# An antibody Fv against a DUF2007 domain

The target was a DUF2007 domain-containing protein from Bacillota: MWTVVYIAPNRNVAESLKTVLASEGLLVMLRPIGVPHLGEFGAVEILVPESEVEEAMEILNSSVR

The starting Fv was: VH: EVQLVQSGAEVKKPGSSVKVSCKASGGIFSWFNISWVRQAPGQGLEWMGAIYVIYGTTNYAQKFQGRVTITADESTSTAYMELSSLRSEDTAVYYCARFVLTPEEDGYWGQGTLVTVSS VL: NFMLTQPHSVSESPGKTVTISCTRSSGSIRSRLVQWYQQRPGSAPTTVIYEYTKRPSGVPDRFSGSIDSSSNSASLTISGLKTEDEADYYCQSVDGSTKAHVFGGGTKLTVL

Predicted complex (target, then binder):
């Protein structure tokens, strides 16, 4: 089951946060919010498996500072 | 296509330091997590540490804590690894690498930099 | 802290299939993604599998990855072996407690 851990304001921020989570060895999915033609310009959800949510949030907090 | 090009081979004396560079071309350098991995002659791969370029945060293997410093310069798209207090057992090929970040971009490894530590 | 254990060497004939195991000593193999790297003699490693099972662009579909929770292992399978597949193969994962990247000891594949 996939759970949203962060909503990035755009694709660039989403890709950088995916890099952090994936580099720590977590499975990550990006899901654009909104209509298809705005997907690249709209907000992007960052999802991990439900079992990894707490660890993902800890990684983001410690690595993004 | 991403390429990682490293500085040339070095011969060092025990107790000195070495700084290896890793210049990236292609891709968006700020998105990179650059790892440093070494391989002693006839041995396997050993991870030393990494930097998340955009945030400047580093992680070091405990074995190298206190001796290794990893930095990145976004203006030149170059990562650096400096290893101090060199010993003969630090003789190895040192690789920089970007592990896979997207389905369409492979992990890329630099060509390797031989560092020889001898008296 | 954990180790990734691989067989030291494997060999097989051209056209056949080989499987290289990567066993995690403590904690679940499913807790952190596993990658596989190929290193030909004299060359830098290249990625052949990421995220347990996925192939980067340009890697032939005869390379496949799998995971087995019961043996706490990941595996690299190479079918239709070619002489060019002769290389050292490494698995890699991350230790969540130390954030260190851990490589297996490596497996020398000989194609005879």
């Amino acid at each position: 089951m996939w759970t949203v851990v962060y909503i990035a304001p755009n694709r660039n921020v989403a890709e950088s946060l995916k890099t952090v989570l994936a580099s720590e060895g977590l499975l990550v999915m990006l899901r654009p919010i909104g209509v298809p033609h705005l997907g690249e310009f709209g907000a992007v959800e960052i999802l991990v498996p439900e079992s990894e949510v707490e660890e993902a949030m800890e990684i983001l907090n410690s690595s993004v500072r | 296509e991403v390429q990682l090009v490293q500085s040339g081979a070095e011969v060092k004396k025990p107790g000195s330091s070495v700084k290896v560079s890793c210049k990236a071309s292609g891709g968006i350098f700020s998105w990179f997590n650059i790892s440093w991995v070494r391989q002693a002659p006839g041995q396997g791969l050993e991870w030393m540490g990494a930097i998340y370029v955009i945030y400047g945060t580093t992680n070091y293997a405990q074995k190298f804590q206190g001796r290794v410093t990893i930095t990145a310069d976004e203006s030149t798209s170059t990562a650096y690894m400096e290893l101090s207090s060199l010993r003969s057992e630090d003789t190895a090929v040192y690789y920089c690498a970007r592990f896979v970040l997207t389905p369409e971009e492979d992990g890329y490894w630099g060509q390797g930099t031989l560092v020889t530590v001898s008296s | 802290n954990f180790m990734l254990t691989q067989p030291h060497s494997v060999s097989e004939s051209p056209g056949k299939t080989v499987t290289i195991s990567c066993t995690r000593s403590s904690g679940s193999i499913r807790s952190r993604l596993v990658q596989w790297y190929q290193q030909r003699p004299g060359s830098a490693p290249t990625t052949v599998i990421y995220e347990y099972t996925k192939r980067p662009s340009g890697v032939p579909d005869r390379f496949s990855g799998s995971i087995d929770s019961s043996s706490n292992s990941a595996s690299l399978t190479i079918s239709g072996l070619k002489t060019e597949d002769e290389a050292d193969y490494y698995c890699q994962s991350v230790d969540g407690s130390t954030k260190a990247h851990v490589f297996g000891g490596g497996t020398k594949l000989t194609v005879l």

The site ran along the target helix from R11 to E24 and into the G25–L27 loop, with E55 and S63 nearby. VH W31, N33, Y52, I54 and Y55 lined the helix, while VL gathered around its end and the loop, with VL R32 reaching target E55. Numbering is sequential along each chain, and binder residues carry VH or VL. All structures and changes in binding came from computational prediction, and none was measured.

## The helix face and the adjoining loop

The first step, VH Y52H/VL V94Y, had a negative predicted binding outlook. VH Y52 had rested against target V20 and S23 and hydrogen-bonded to E24, which VL V94 also touched. Shrinking one neighbor of that glutamate while enlarging another may have spoiled the fit, but the variant could not be placed reliably. The starting design remained the parent.

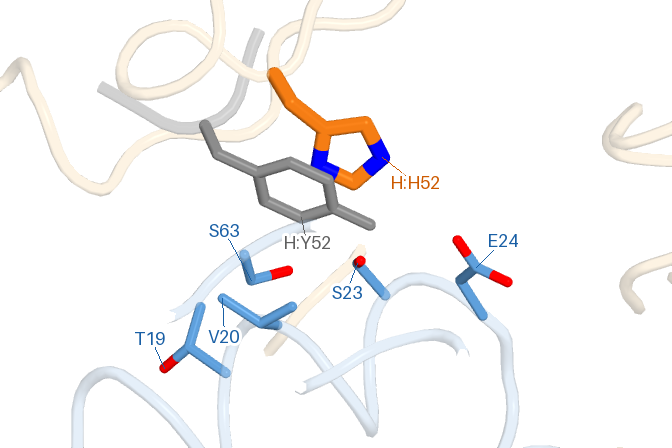
VH Y52H beside target V20, S23 and E24, with the old side chain gray, the new one orange and target residues blue. These views use one predicted model apiece and draw its polar contacts as dashes; the description keeps to bonds found in a majority of the models.

VH F32W/T57R was predicted to be unfavorable for binding. VH F32 had only grazed target T19, whereas VH T57 had hydrogen-bonded to the backbone of target S63. Both replacements were bulkier, and arginine would hardly reproduce threonine's short reach, though without a dependable pose neither could be blamed.

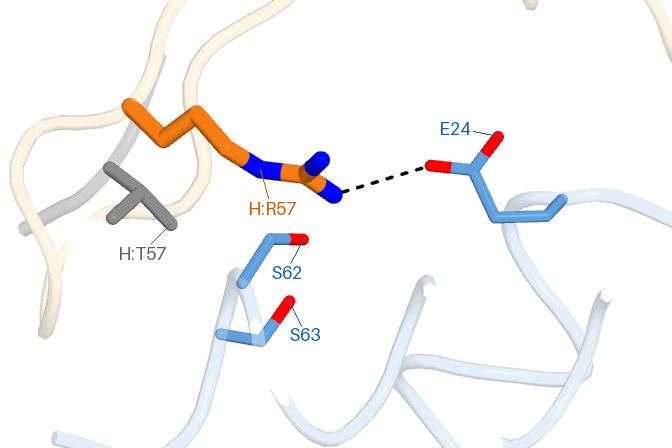
VH T57R near target E24, S62 and S63.

The computed effect of VH W31S/VL R32A on binding was negative. VH W31 had covered target N12 and E15. VL R32 had hydrogen-bonded to the target's E24 backbone, lain along G25 and L26, and formed a salt bridge with E55. The variant's placement was uncertain, but such short replacements presumably gave up contact at both ends of the site.

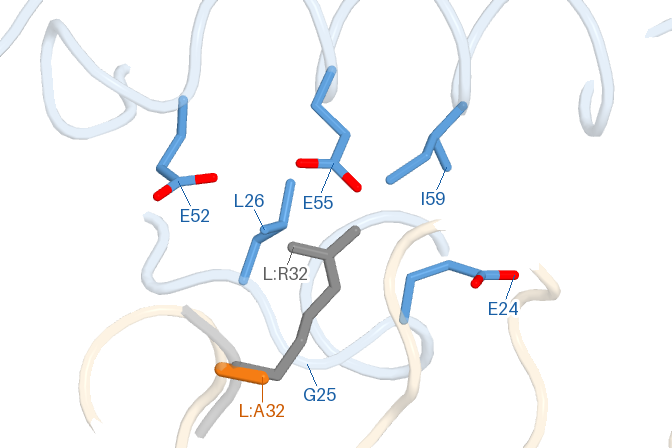
VL R32A, laid onto the parent's pose, with target E24, G25, L26 and E55.

For VH I54W/VL L33A, the predicted binding call was a gain, and this became the parent. VH I54 had touched target S16, and the broader indole reached N12 as well. VL A33 gave up leucine's contacts with target L26 and L27 but kept the main-chain hydrogen bond to G25, which needed no large side chain. Elsewhere, VL K99 gained a salt bridge to target E24, while VH Y52 and Y55 lost their hydrogen bonds to target E24 and S16. Either substitution could have supplied the benefit.

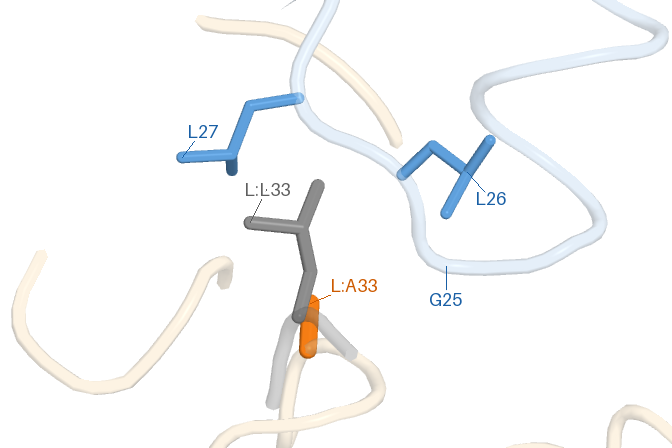
VL L33A beside target G25, L26 and L27.

## The two ends of the helix

Modeling suggested that with VL K99H/H101Y the Fv lost a great deal of affinity. VL K99 had paired with target E24 and hydrogen-bonded to S62 and S63, while VL H101 had bonded to the backbone of target S23. Histidine, shorter than lysine and mostly neutral, was probably a poor partner for the glutamate, but no trustworthy pose emerged to confirm it.

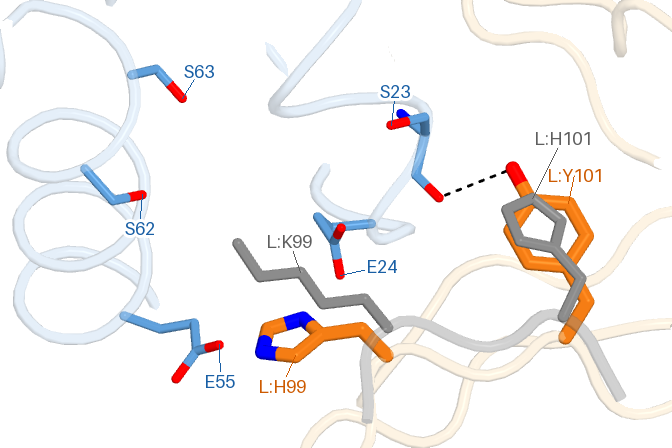
VL K99H/H101Y among target S23, E24, S62 and S63.

Predicted affinity for VH W31N/VL A33P declined steeply from the parent. VH W31 had spread across target R11, N12 and E15, a surface too broad for asparagine. Proline lacks an amide hydrogen and restricts the main chain, so it may have disturbed the backbone bond between VL A33 and target G25. Both explanations rested on the parent, since the variant's geometry was unresolved.

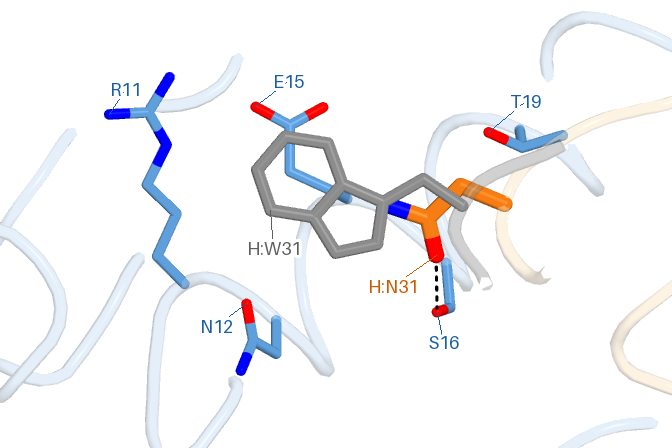
VH W31N with target R11, N12, E15 and T19.

The modeled binding outlook for VH L101T/VL H101W was positive, and both were carried forward. VH T101 kept leucine's contact with target A22 but not T19, and VL W101 merely brushed target S23, where histidine had made a hydrogen bond. VH F99 settled onto target A22 and S23, while VH Y55 and T102 came away from target S16 and K18, respectively. Repacking may have helped, but the contacts did not clearly explain the gain.

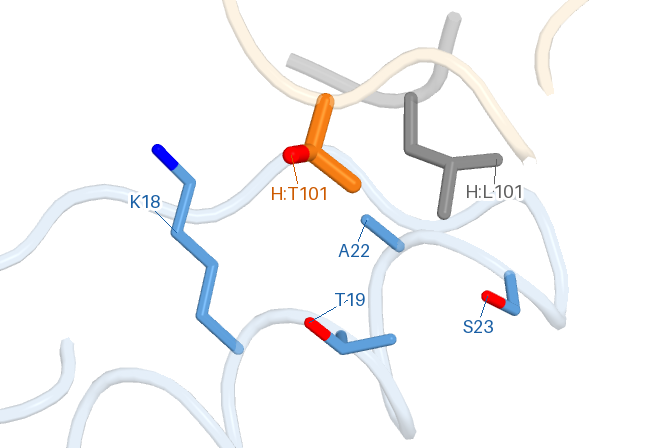
VH L101T facing target K18, T19, A22 and S23.

VL R32E, made alone, was computed to be strongly unfavorable for binding. The parent's arginine had formed salt bridges with both target E24 and E55, besides bonding to the E24 backbone. Although the variant had no reliable pose, the likely cause was simple: glutamate could not donate that hydrogen bond, and it brought negative charge to an acidic patch.

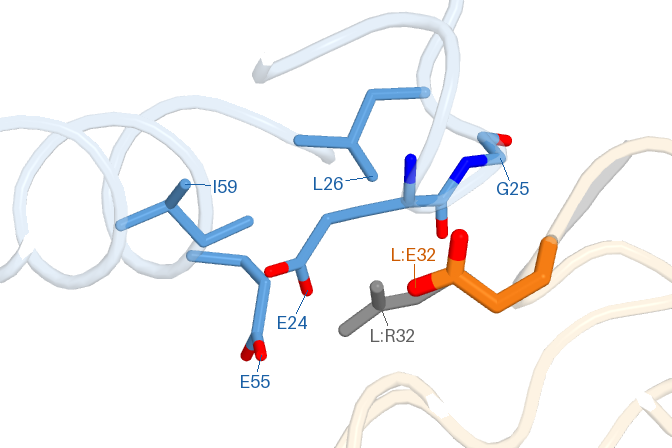
VL R32E, superposed on the parent's pose, near target E24, L26 and E55.

## The V20 patch and the rim around S23 and E24

VH Y52L/Y55F had a roughly neutral predicted effect on binding, so the parent stayed. VH L52 kept target V20 and exchanged S23 for T19, while VH F55 kept target L17 and V20 and added S16. VH N33 gained a hydrogen bond to target S23, and VL R32 lost its salt bridge to target E24. Apparently this hydrophobic patch could do without the two tyrosine hydroxyls.

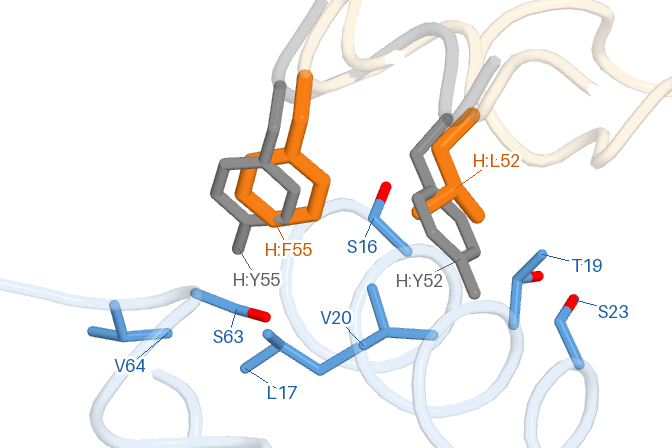
VH Y52L/Y55F over target S16, L17, T19 and V20.

The computed binding call for VH Y55T/VL R32F was a large loss. Threonine was probably too short to cover target L17 and V20 as VH Y55 had. Phenylalanine offered bulk but none of the charge or hydrogen bonding that VL R32 had brought to target E24 and E55. The complex could not be modeled with confidence, and the two costs were inseparable.

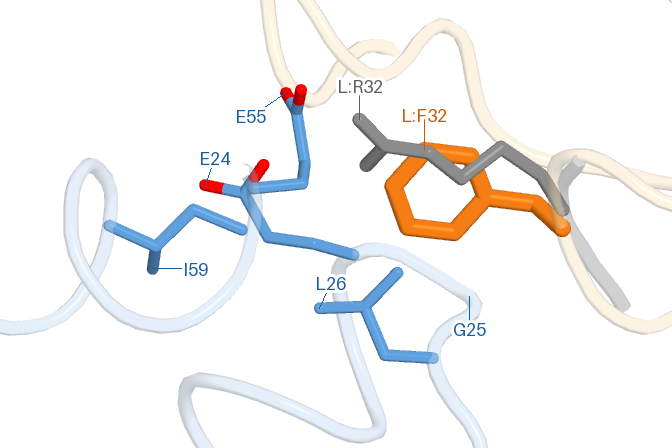
VL R32F, set onto the parent's pose, beside target E24, G25, L26 and E55.

With VH Y52I/F99L, modeling suggested that the Fv gained affinity, making this the new parent. VH I52 held target V20 but released S23, and VH L99 only skimmed target A22 and S23, where phenylalanine had packed. VH N33 traded packing against target S23 for a hydrogen bond. VL V94 took over packing against target G25 from VL A33, and VL R32 lost its salt bridge to target E24. Smaller side chains may have let the helix seat more comfortably, though the contacts alone left the gain unexplained.

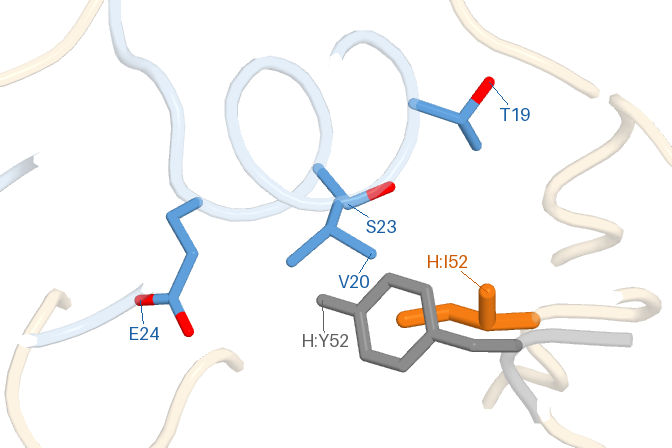
VH Y52I next to target T19, V20, S23 and E24.

VH N33A improved on the parent in predicted affinity and was kept. Alanine gave up the hydrogen bond to target S23 and made only glancing contact with T19, but VH L99 now lay against target T19, A22 and S23. Since this substitution came alone, it suggested that closer nonpolar packing was worth more here than asparagine's polar bond.

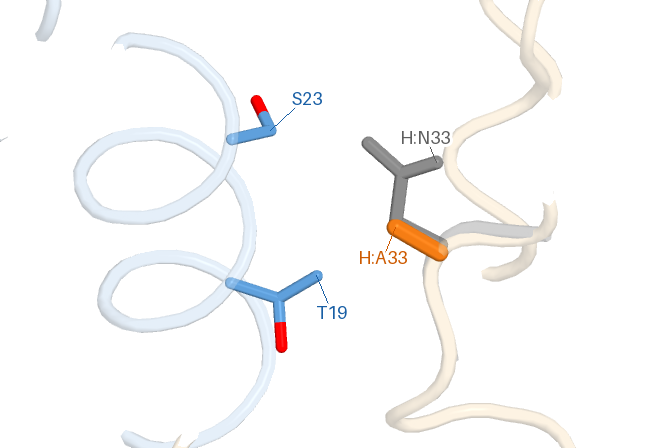
VH N33A with target T19 and S23.

## The edges of the site

VH W31Y/W54V had a negative binding outlook in the model. VH Y31 preserved the hydrogen bonds to target N12 and T19 and the packing against N12 and E15, but missed R11. VH V54 scarcely reached target S16, whereas tryptophan had covered both N12 and S16. VH Y55 and L99 also lost target L17 and T19, respectively. Together, the smaller side chains seemed to cover too little of the helix.

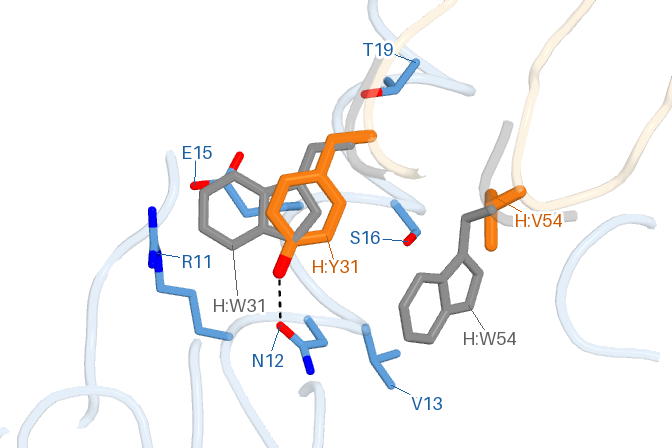
VH W31Y/W54V along target R11, N12, E15 and S16.

VH W31R/VL V94N was modeled as unfavorable for binding. VH R31 kept the hydrogen bonds to target N12 and T19 and still touched E15, but it put a positive charge close to target R11. VL N94 retained valine's contacts with target E24 and G25 and added a bond to the S23 backbone, while VH Y55 lost target S16. Repulsion and the missing indole plausibly outweighed the new bond.

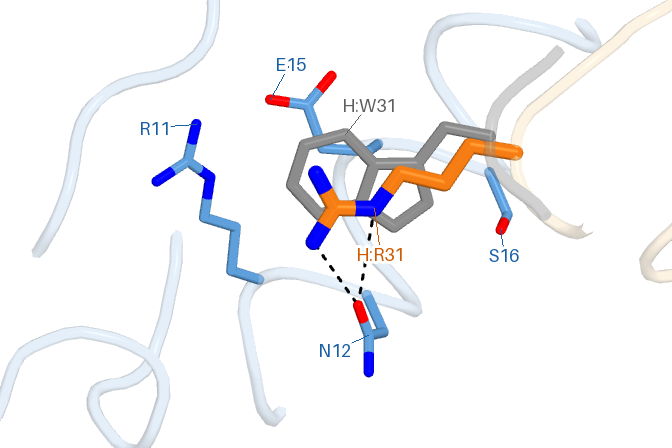
VH W31R among target R11, N12, E15 and S16.

The predicted effect of VH I52R/VL S31M on binding was strongly negative. VH R52 left target V20 for a salt bridge with E24, and the faint contact at VL position 31 moved from target G25 and L26 to target E52. The whole pose shifted: VH W31 slid from target R11 and N12 onto S16, VH T101 met target A22, and VL R32 paired with target E52. The new salt bridges apparently could not repay the lost packing.

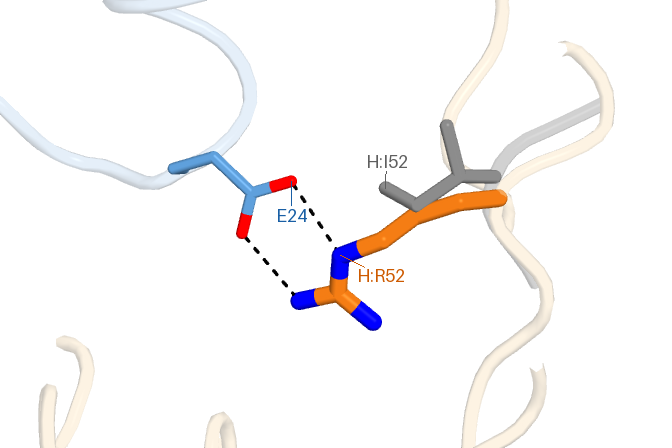
VH I52R and target E24, with the parent laid onto the new pose.

## The interface as a whole

The best design was the parent established by VH N33A, predicted to bind far better than the start. It carried VH N33A/Y52I/I54W/F99L/L101T and VL L33A/H101W, and its interface was modeled with confidence.

Its sequence was: VH: EVQLVQSGAEVKKPGSSVKVSCKASGGIFSWFAISWVRQAPGQGLEWMGAIIVWYGTTNYAQKFQGRVTITADESTSTAYMELSSLRSEDTAVYYCARLVTTPEEDGYWGQGTLVTVSS VL: NFMLTQPHSVSESPGKTVTISCTRSSGSIRSRAVQWYQQRPGSAPTTVIYEYTKRPSGVPDRFSGSIDSSSNSASLTISGLKTEDEADYYCQSVDGSTKAWVFGGGTKLTVL

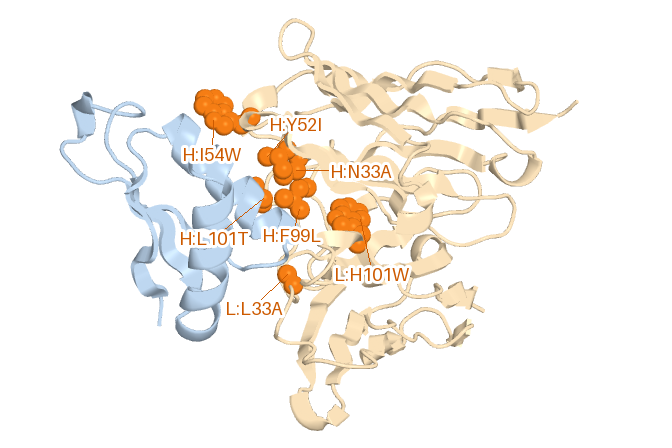
The final complex, with the target pale blue, the Fv pale orange and side chains that differ from the start as orange spheres.

The predictions favored broad aromatic cover at the start of the helix, with VH W31 and W54 over target R11, N12, E15 and S16. Further along they favored a ring at VH 55 and an aliphatic side chain at VH 52 around target V20, with compact VH A33, L99 and T101 beside the following turn. At the acidic end they favored positive charge, most clearly VL R32 between the target's E24 backbone and E55, and probably VL K99 against target E24. Alanine sufficed at VL 33, whose hydrogen bond used the main chain.

The changes to avoid, by these predictions, were reversing or removing the charge of VL R32, shrinking the VH tryptophans, putting positive charge beside target R11, and trading the packing at target V20 for a salt bridge. Only the charge reversal was tested alone, so the other cautions rested on paired substitutions.